Nanobody substitutions against phosphatidylethanolamine/phosphatidyl-N-methylethanolamine N-methyltransferase

The starting design is a 122-residue nanobody that sits against phosphatidylethanolamine/phosphatidyl-N-methylethanolamine N-methyltransferase mainly through its CDR3 loop. All structures and outcomes here are predictions from a structural model, plausible but untested by experiment.

Target sequence (possibly one domain of the enzyme): MGGLRLKERLGKKFDEEIRFFKGMMQGPRIVGSIVPTSSITARRMASIVNPNSGLPVLELGPGTGAITKAILQRGVKPENLVAIEYSTDFYEHLVRMYPGVNVINGDAFNLDKTLAHMEGQKFDSAVSAVPLLNFPMQARTAMLESILDRLPHGRPFLQISYGAVSPIIARPDRYHIQHFDFIVRNIPPAQLWIYRRS

Starting design: QVQLVETGGGLVQPGGSLRLSCTASGYNFSSNPMNWVRQAPGKGLEWLSGINSGGSIAMYVDSVKGRFTISRDNAKNTLYLQMNSLQPDDTAVYFCARLGFSPKGWSNILYWGQGTQVTVSS

The two are predicted to dock like this:
Amino acid sequence: MGGLRLKERLGKKFDEEIRFFKGMMQGPRIVGSIVPTSSITARRMASIVNPNSGLPVLELGPGTGAITKAILQRGVKPENLVAIEYSTDFYEHLVRMYPGVNVINGDAFNLDKTLAHMEGQKFDSAVSAVPLLNFPMQARTAMLESILDRLPHGRPFLQISYGAVSPIIARPDRYHIQHFDFIVRNIPPAQLWIYRRS
Amino acid sequence: QVQLVETGGGLVQPGGSLRLSCTASGYNFSSNPMNWVRQAPGKGLEWLSGINSGGSIAMYVDSVKGRFTISRDNAKNTLYLQMNSLQPDDTAVYFCARLGFSPKGWSNILYWGQGTQVTVSS
Repeated sequence: MGGLRLKERLGKKFDEEIRFFKGMMQGPRIVGSIVPTSSITARRMASIVNPNSGLPVLELGPGTGAITKAILQRGVKPENLVAIEYSTDFYEHLVRMYPGVNVINGDAFNLDKTLAHMEGQKFDSAVSAVPLLNFPMQARTAMLESILDRLPHGRPFLQISYGAVSPIIARPDRYHIQHFDFIVRNIPPAQLWIYRRS
Repeated sequence: QVQLVETGGGLVQPGGSLRLSCTASGYNFSSNPMNWVRQAPGKGLEWLSGINSGGSIAMYVDSVKGRFTISRDNAKNTLYLQMNSLQPDDTAVYFCARLGFSPKGWSNILYWGQGTQVTVSS
């Protein structure tokens, strides 16, 4: 694959997502934008999903839908993807862009409420772009436990983070932490962490 | 409000050097990691380097390792990029960037300035 053509395609896609959200930041200068997940990062995150498991996939904090797209491209049918988005604007965007996906405008930190209509449902895996570093550790661990309780034993929860270490503290008697990948080509570079029930 | 202002760009011959500066205001600079990114003509954004809040740990993309040095002066709220051995492929607009959070904290926001032009040409 030629370096220029790959760079141009990845860069063009990334710039389009940045430009799309610049209009939401009113003012004479653009001083901030939503961090878009690169297509390389999104595909790497989607790789932990088994589209043939017979269980739906849980996606948390999809934002613009880069990871949503990668999960569908992996072969997950839209009716088998459940996506939880807190932002009403992103929720509406996702409903428009990904018809058939089960998009829920809800709180990933309160799955008992957000998924009350799916009580007892197990998921193949979970993939998250929720910015955990902005929340207290107690909330992070509670969310992890709630997610892992909804996965078959040994199935993964994958979290993207921009910090140097796992965003969730080690509790080896409860779950295993795996550093899955470091994506230098993301902006900024990202760490991918996998959590599984012990 | 967060403001980032990049300076120090210009025209330089291949093999030359430039030092870019980024002055920050509107947030606690010393408590935040900082980054340099660039955009070449007709291309997307490329991450180049990052530095932790204290300035003790720096990371670089492979293409600039050994040529570029990121540093910061927290007393002056200023981020630097020393660029040596510049080549035509380094021609781009250079931006400093800070990863932060949306007002309600449910999204990451990448803040950047207007950028400074670096042109490497004979």

Numbering is sequential along each chain and follows no antibody scheme. Binder N108, L110 and W112 form backbone hydrogen bonds with target V35, S33 and V31, much like paired strands. In CDR3, L99 rests on target Y162 and P188, F101 on target P131, L133 and N134, W106 on target Y86, D107, F109 and F135, and I109 on target S33 and I34. Framework L45 and W47 and CDR2 M59 add nonpolar contacts. Each round makes substitutions in the best binder so far, called the reference, and is judged against it.

Round 1 combines F101L, W106Y and I109L in CDR3 and is computed to be unfavorable. The model cannot place this variant reliably, so its contacts are unknown. Shrinking two aromatic side chains may loosen the fit around target P131 and F135, but no single substitution can be blamed.

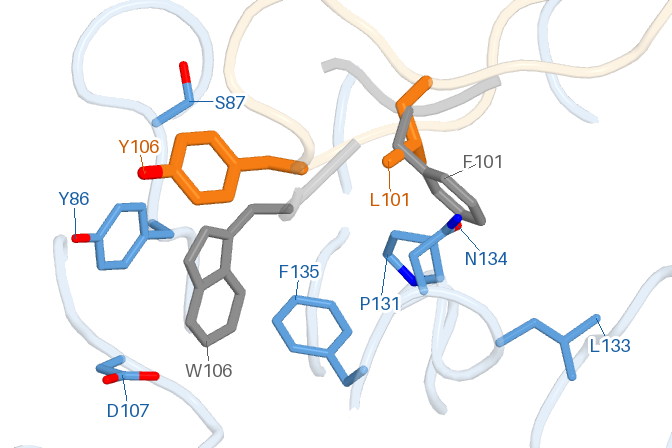
W106Y and F101L near target Y86, P131 and F135, with old side chains gray, new ones orange and target residues blue. Here and below, any dashes link polar atoms that lie close in one sampled model; the text counts only contacts that most of the models share.

In round 2, W106Y with N108L is also computed to be unfavorable, and the start remains the reference. No dependable pose emerges. Tyrosine offers less ring surface than tryptophan, and leucine removes a polar amide beside target V35 and Y162; either could matter.

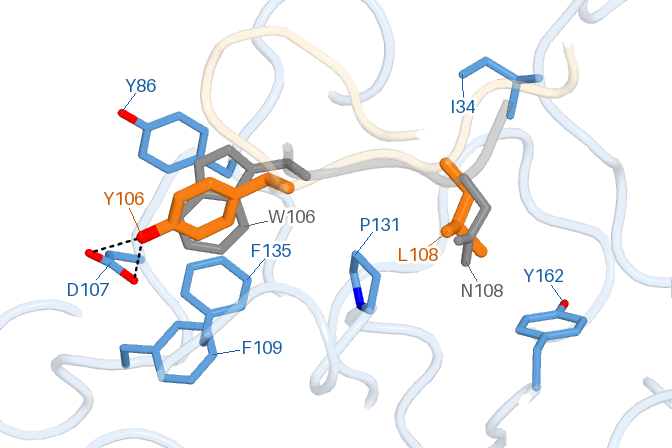
W106Y and N108L with target Y86, F109, F135 and Y162.

Round 3 makes G105F in CDR3, which is computed to be favorable and gives a new reference. Glycine offered a backbone hydrogen bond to target N134, whereas phenylalanine lies against target M24, D89 and F90. Covering the nonpolar methionine and aromatic ring plausibly explains the gain. Binder N108 also picks up a hydrogen bond to target N134 while leaving target Y162.

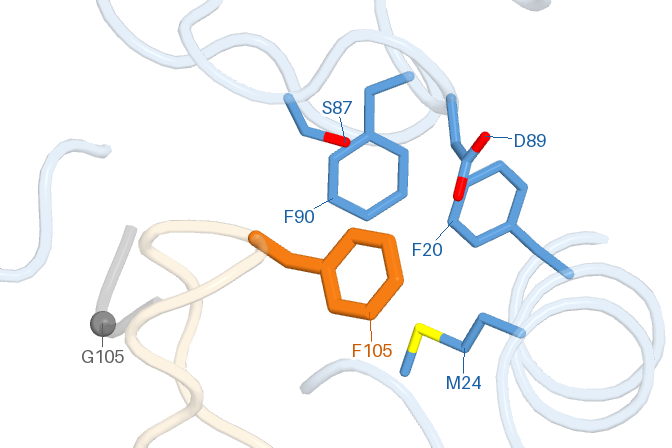
G105F near target M24, D89 and F90, with the old binder laid onto the new pose.

I109N, in round 4, is computed to be strongly unfavorable and is dropped. Isoleucine lay against the target strand at S33 and I34, and the asparagine variant cannot be positioned with confidence. This lone substitution suggests that a polar amide is poorly tolerated where a hydrocarbon covered the strand.

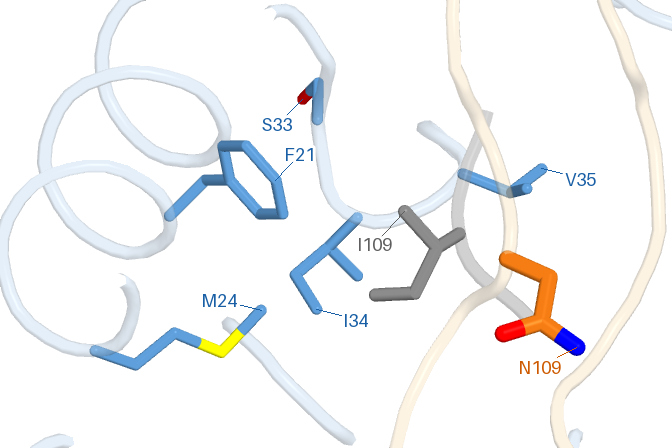
I109N near target F21, S33 and I34, with the variant laid onto the earlier design's pose.

Round 5 pairs F101N with F105I, and the result is computed to be strongly unfavorable. The reference has one ring on target P131, N134 and F135 and the other on target M24, D89 and F90. Removing both probably sacrifices nonpolar packing, although there is no trustworthy pose to confirm it. Neither is kept.

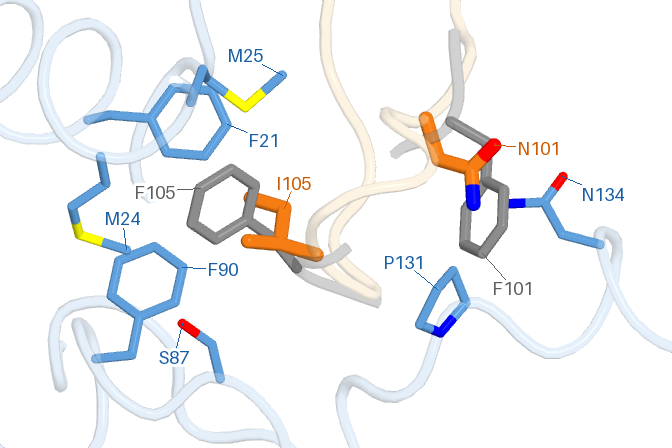
F105I and F101N with target M24, F90, P131 and N134.

For round 6, F105T with I109L is computed to be roughly neutral, so the reference stands. In a shifted pose, threonine meets target S87 and F90, and leucine trades target S33 for F21 while keeping I34. Binder L45 and W112 lose their packing on target L10 and S33, respectively. Gains and losses may cancel, and position 105 apparently need not be aromatic.

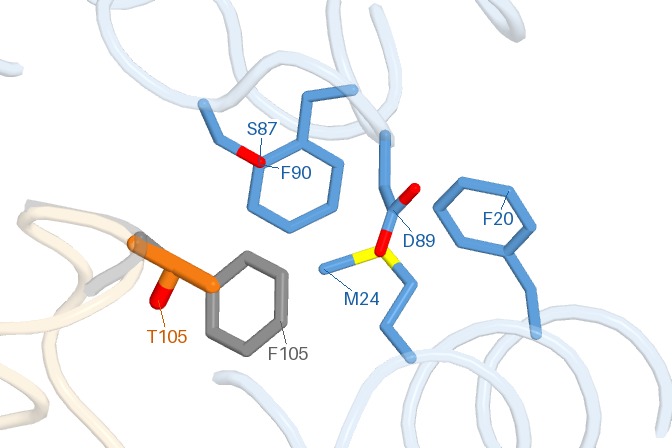
F105T beside target M24, S87 and F90.

Round 7 introduces N32D in CDR1 and L99M in CDR3; the pair is computed to be favorable and is carried forward. Position 32 has no stable target contact before or after, and methionine touches target Y162 and P188 just as leucine did, so the local contacts do not explain the gain. Elsewhere, binder K104 forms a salt bridge with target D89 and binder L110 reaches target V35 and P188, while binder W112 leaves target G32 and S33.

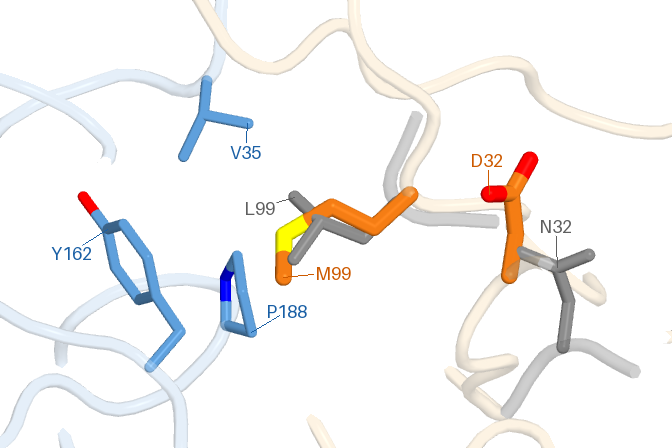
L99M and N32D, shown with target V35, Y162 and P188.

Together, the CDR3 substitutions M99F, F105H and Y111V of round 8 are computed to be strongly favorable, and all enter the reference. Phenylalanine at 99 adds target V35 to Y162 and P188. Histidine keeps the former ring's neighbors and hydrogen bonds to target S87. Valine settles against target F21, whereas tyrosine only grazed target V31 and G32. Binder L45 also gains target R9 and I187, and binder M59 moves from target F182 to A164. Better nonpolar packing and the new hydrogen bond may both help, but the credit cannot be divided.

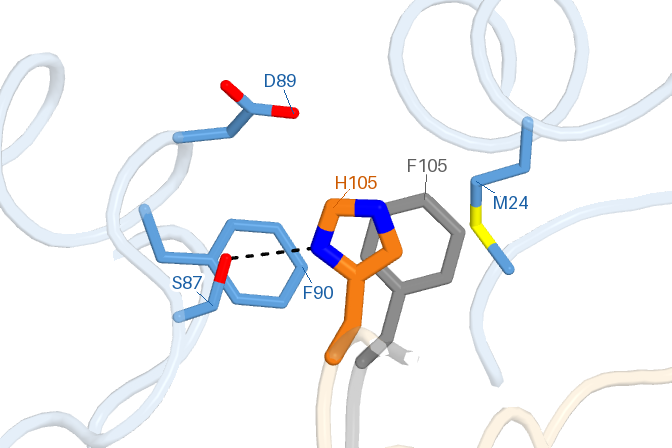
F105H among target M24, S87, D89 and F90.

Round 9, W106G with N108S, is computed to be strongly unfavorable and is set aside. The model finds no convincing placement. Glycine removes the whole ring system that met target Y86, D107, F109 and F135, and serine may be too short to preserve the hydrogen bond to target N134.

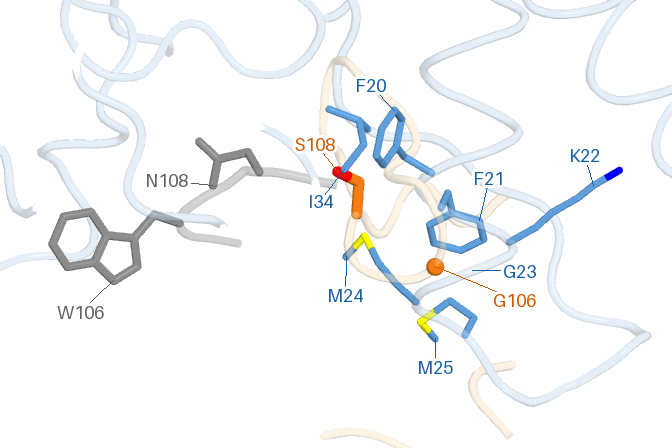
N108S and W106G with target F21, M24 and I34, the variant laid onto the earlier design's pose.

The CDR3 pair S102D and I109T in round 10 is computed to be strongly unfavorable, leaving the reference unchanged. Position 102 makes only glancing contact in either form. Threonine at 109 keeps target I34 but exchanges F21 for S33, and the pose shifts, taking binder L45 and F95 off target R9. Added polarity at 109 would fit round 4 as a cause, though the new charge may contribute.

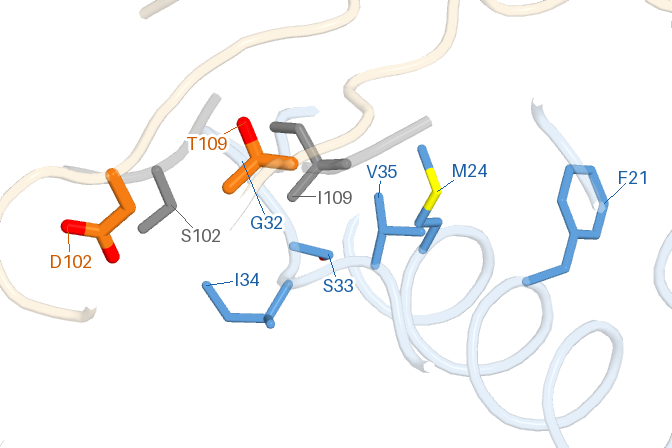
I109T and S102D near target F21, M24, S33 and I34.

Round 11 tries H105S and L110I, a combination computed to be strongly unfavorable and not retained. Serine touches only target F90, giving up M24, D89 and the hydrogen bond to S87. Isoleucine preserves the backbone bond to target S33 but loses target I187 and P188, perhaps because it branches closer to the backbone than leucine. Binder V111 also leaves target F21, so the cost may be spread over several sites.

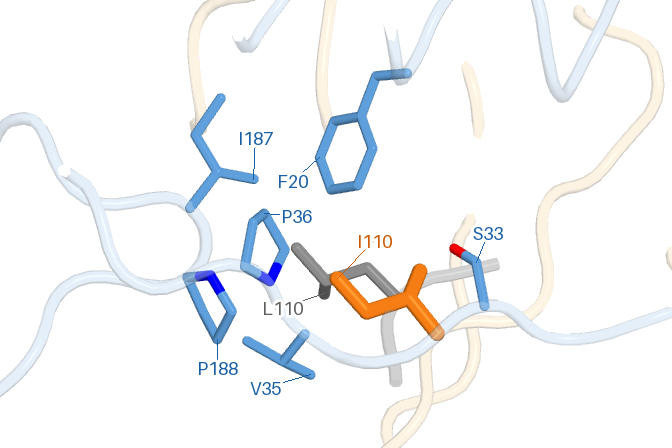
L110I with target S33, V35, I187 and P188.

In round 12, F99L and H105T are computed to be favorable, and this variant becomes the reference. Leucine holds target Y162 and P188 without reaching V35. Threonine lies against target M24, S87 and F90 but lacks histidine's hydrogen bond. Binder N108 regains target Y162, while binder I109 and L110 lose target I34 and V35, respectively. These contacts do not readily account for the improvement.

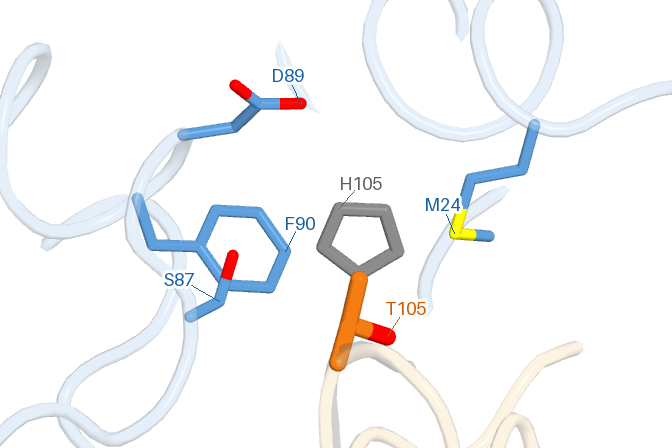
H105T beside target M24, S87 and F90.

K104R with T105V, in round 13, is computed to be strongly unfavorable and is discarded. Lysine only brushed target Y86, and the variant's placement is too uncertain to interpret. Valine resembles threonine in shape but lacks its hydroxyl, which may matter next to target S87; the bulkier arginine could equally disturb CDR3.

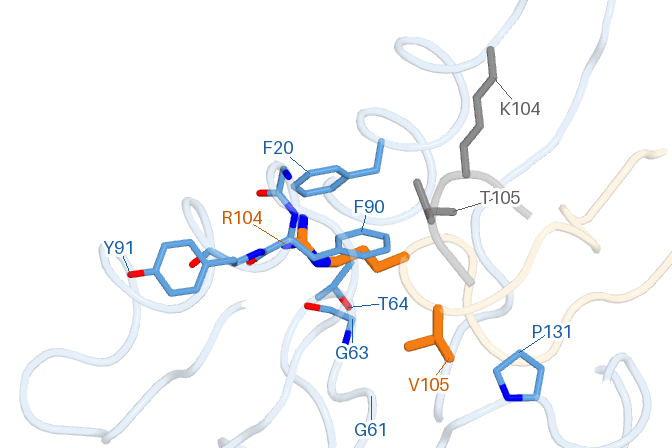
T105V and K104R with target D89, F90 and Y91, the variant laid onto the earlier design's pose.

Round 14 makes L99Y and S107T, which are computed to be strongly unfavorable and are not adopted. Tyrosine meets target V35, Y162 and P188, as phenylalanine did, and threonine presses on target F90, which serine only skimmed. Binder V37, M59 and N108 lose target I187, A164 and Y162, respectively. A hydroxyl on a nonpolar patch or extra bulk at 107 might unsettle the wider fit.

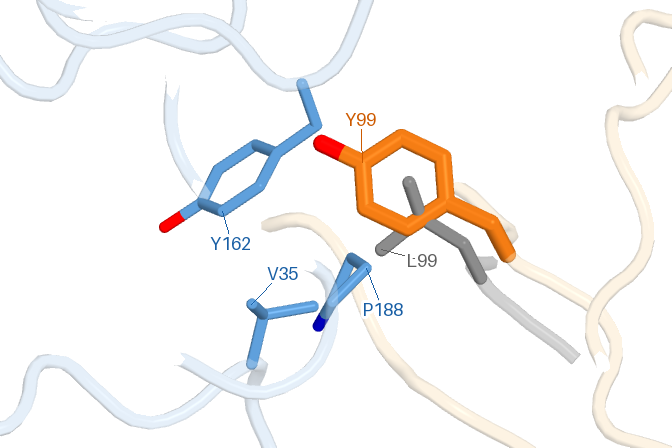
L99Y against target V35, Y162 and P188.

On its own, T105R in round 15 is computed to be unfavorable, so threonine stays. Arginine forms a salt bridge with target D89 but leaves target M24. The pose shifts, binder I109 and V111 come off target F21, and binder W112 stops packing against target V31. The ion pair apparently does not repay the lost nonpolar contact.

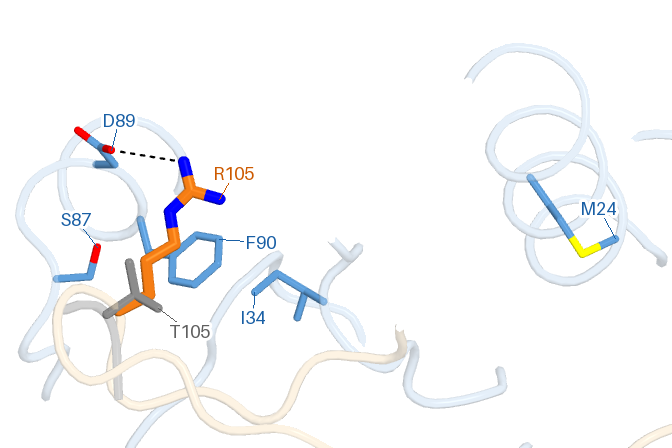
T105R with target M24, S87, D89 and F90.

Round 16 combines W106Y and S107E and is computed to be unfavorable; the reference holds. Tyrosine retains tryptophan's neighbors and adds a hydrogen bond to target D107. Glutamate contacts target I34 and F90 but brings its negative charge close to target E85. Repulsion is a plausible cause, although the smaller ring at 106 may share the blame.

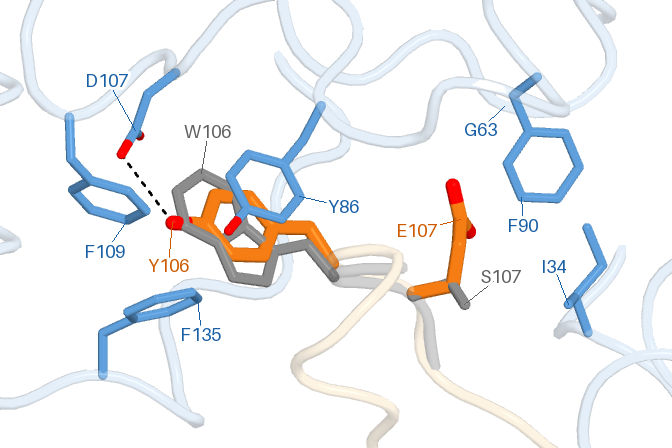
W106Y and S107E among target I34, Y86, F90, D107 and F135.

With M59G in CDR2 and P103V in CDR3, round 17 is computed to be strongly unfavorable, and neither is kept. Glycine gives up methionine's contact with target A164, while position 103 stays at the fringe of target Y86. The binder shifts, and its I109 and V111 lose target F21. Both substitutions allow more backbone freedom, which may make the loops harder to hold in place.

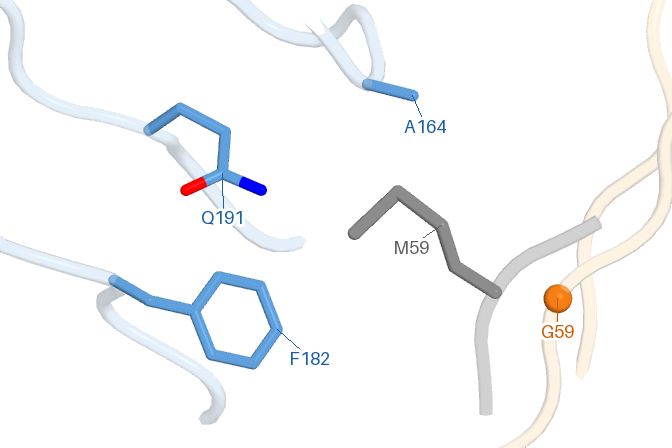
M59G near target A164, F182 and Q191.

Round 18 brings together L99F, W106E and N108V, and is computed to be strongly unfavorable. No reliable pose is available. Phenylalanine at 99 was accommodated in round 8, so the likelier causes are a charge replacing tryptophan near target D107 and the loss of the amide beside target N134.

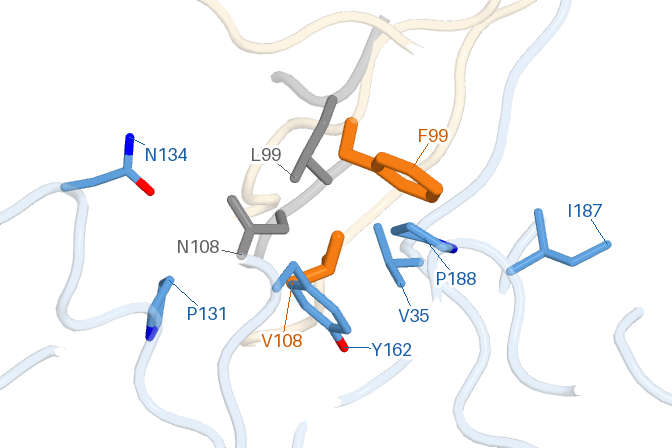
N108V and L99F near target V35, N134 and Y162, with the variant laid onto the earlier design's pose.

The best design overall comes from round 12 and is computed to be strongly favorable relative to the start, with a confidently predicted interface. It carries N32D, G105T and Y111V, with position 99 back at leucine.

Final design: QVQLVETGGGLVQPGGSLRLSCTASGYNFSSDPMNWVRQAPGKGLEWLSGINSGGSIAMYVDSVKGRFTISRDNAKNTLYLQMNSLQPDDTAVYFCARLGFSPKTWSNILVWGQGTQVTVSS

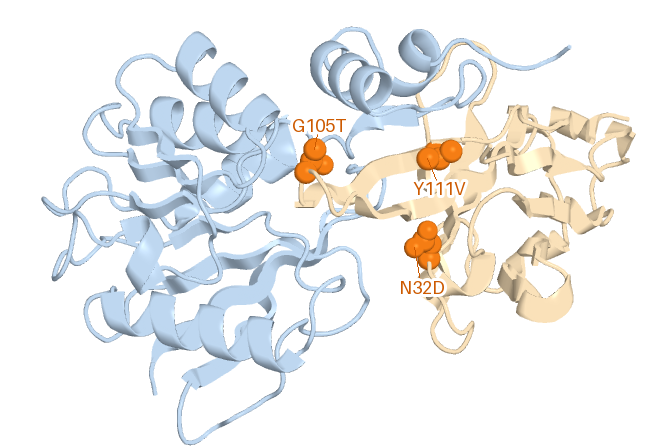
The final complex, with the target pale blue, the binder pale orange and side chains that differ from the start as orange spheres.

The predictions favor a binder that pairs its backbone at 108, 110 and 112 with target V35, S33 and V31 and surrounds that pairing with nonpolar side chains. In CDR3, this means tryptophan at 106 for target Y86, F109 and F135, phenylalanine at 101 for target P131 and F135, and asparagine at 108 for target N134. Aliphatic residues at 109 and 111 cover target F21, leucine at 110 reaches target I187 and P188, and leucine, methionine or phenylalanine at 99 fits target Y162 and P188. Position 105 does best when it touches both target M24 and F90, as threonine, histidine and phenylalanine can. Binder V37, L45, W47, M59 and F95 extend the interface beyond CDR3.

The predictions argue most directly against asparagine at 109 and against glycine or arginine at 105. With less certainty, because the substitutions came in groups, they also discourage shrinking 101 or 106, replacing N108, placing an acid at 107 near target E85, and removing the side chain at 59. A new salt bridge or hydrogen bond is no assurance of better predicted binding, so each is best weighed against the packing lost and the charges nearby.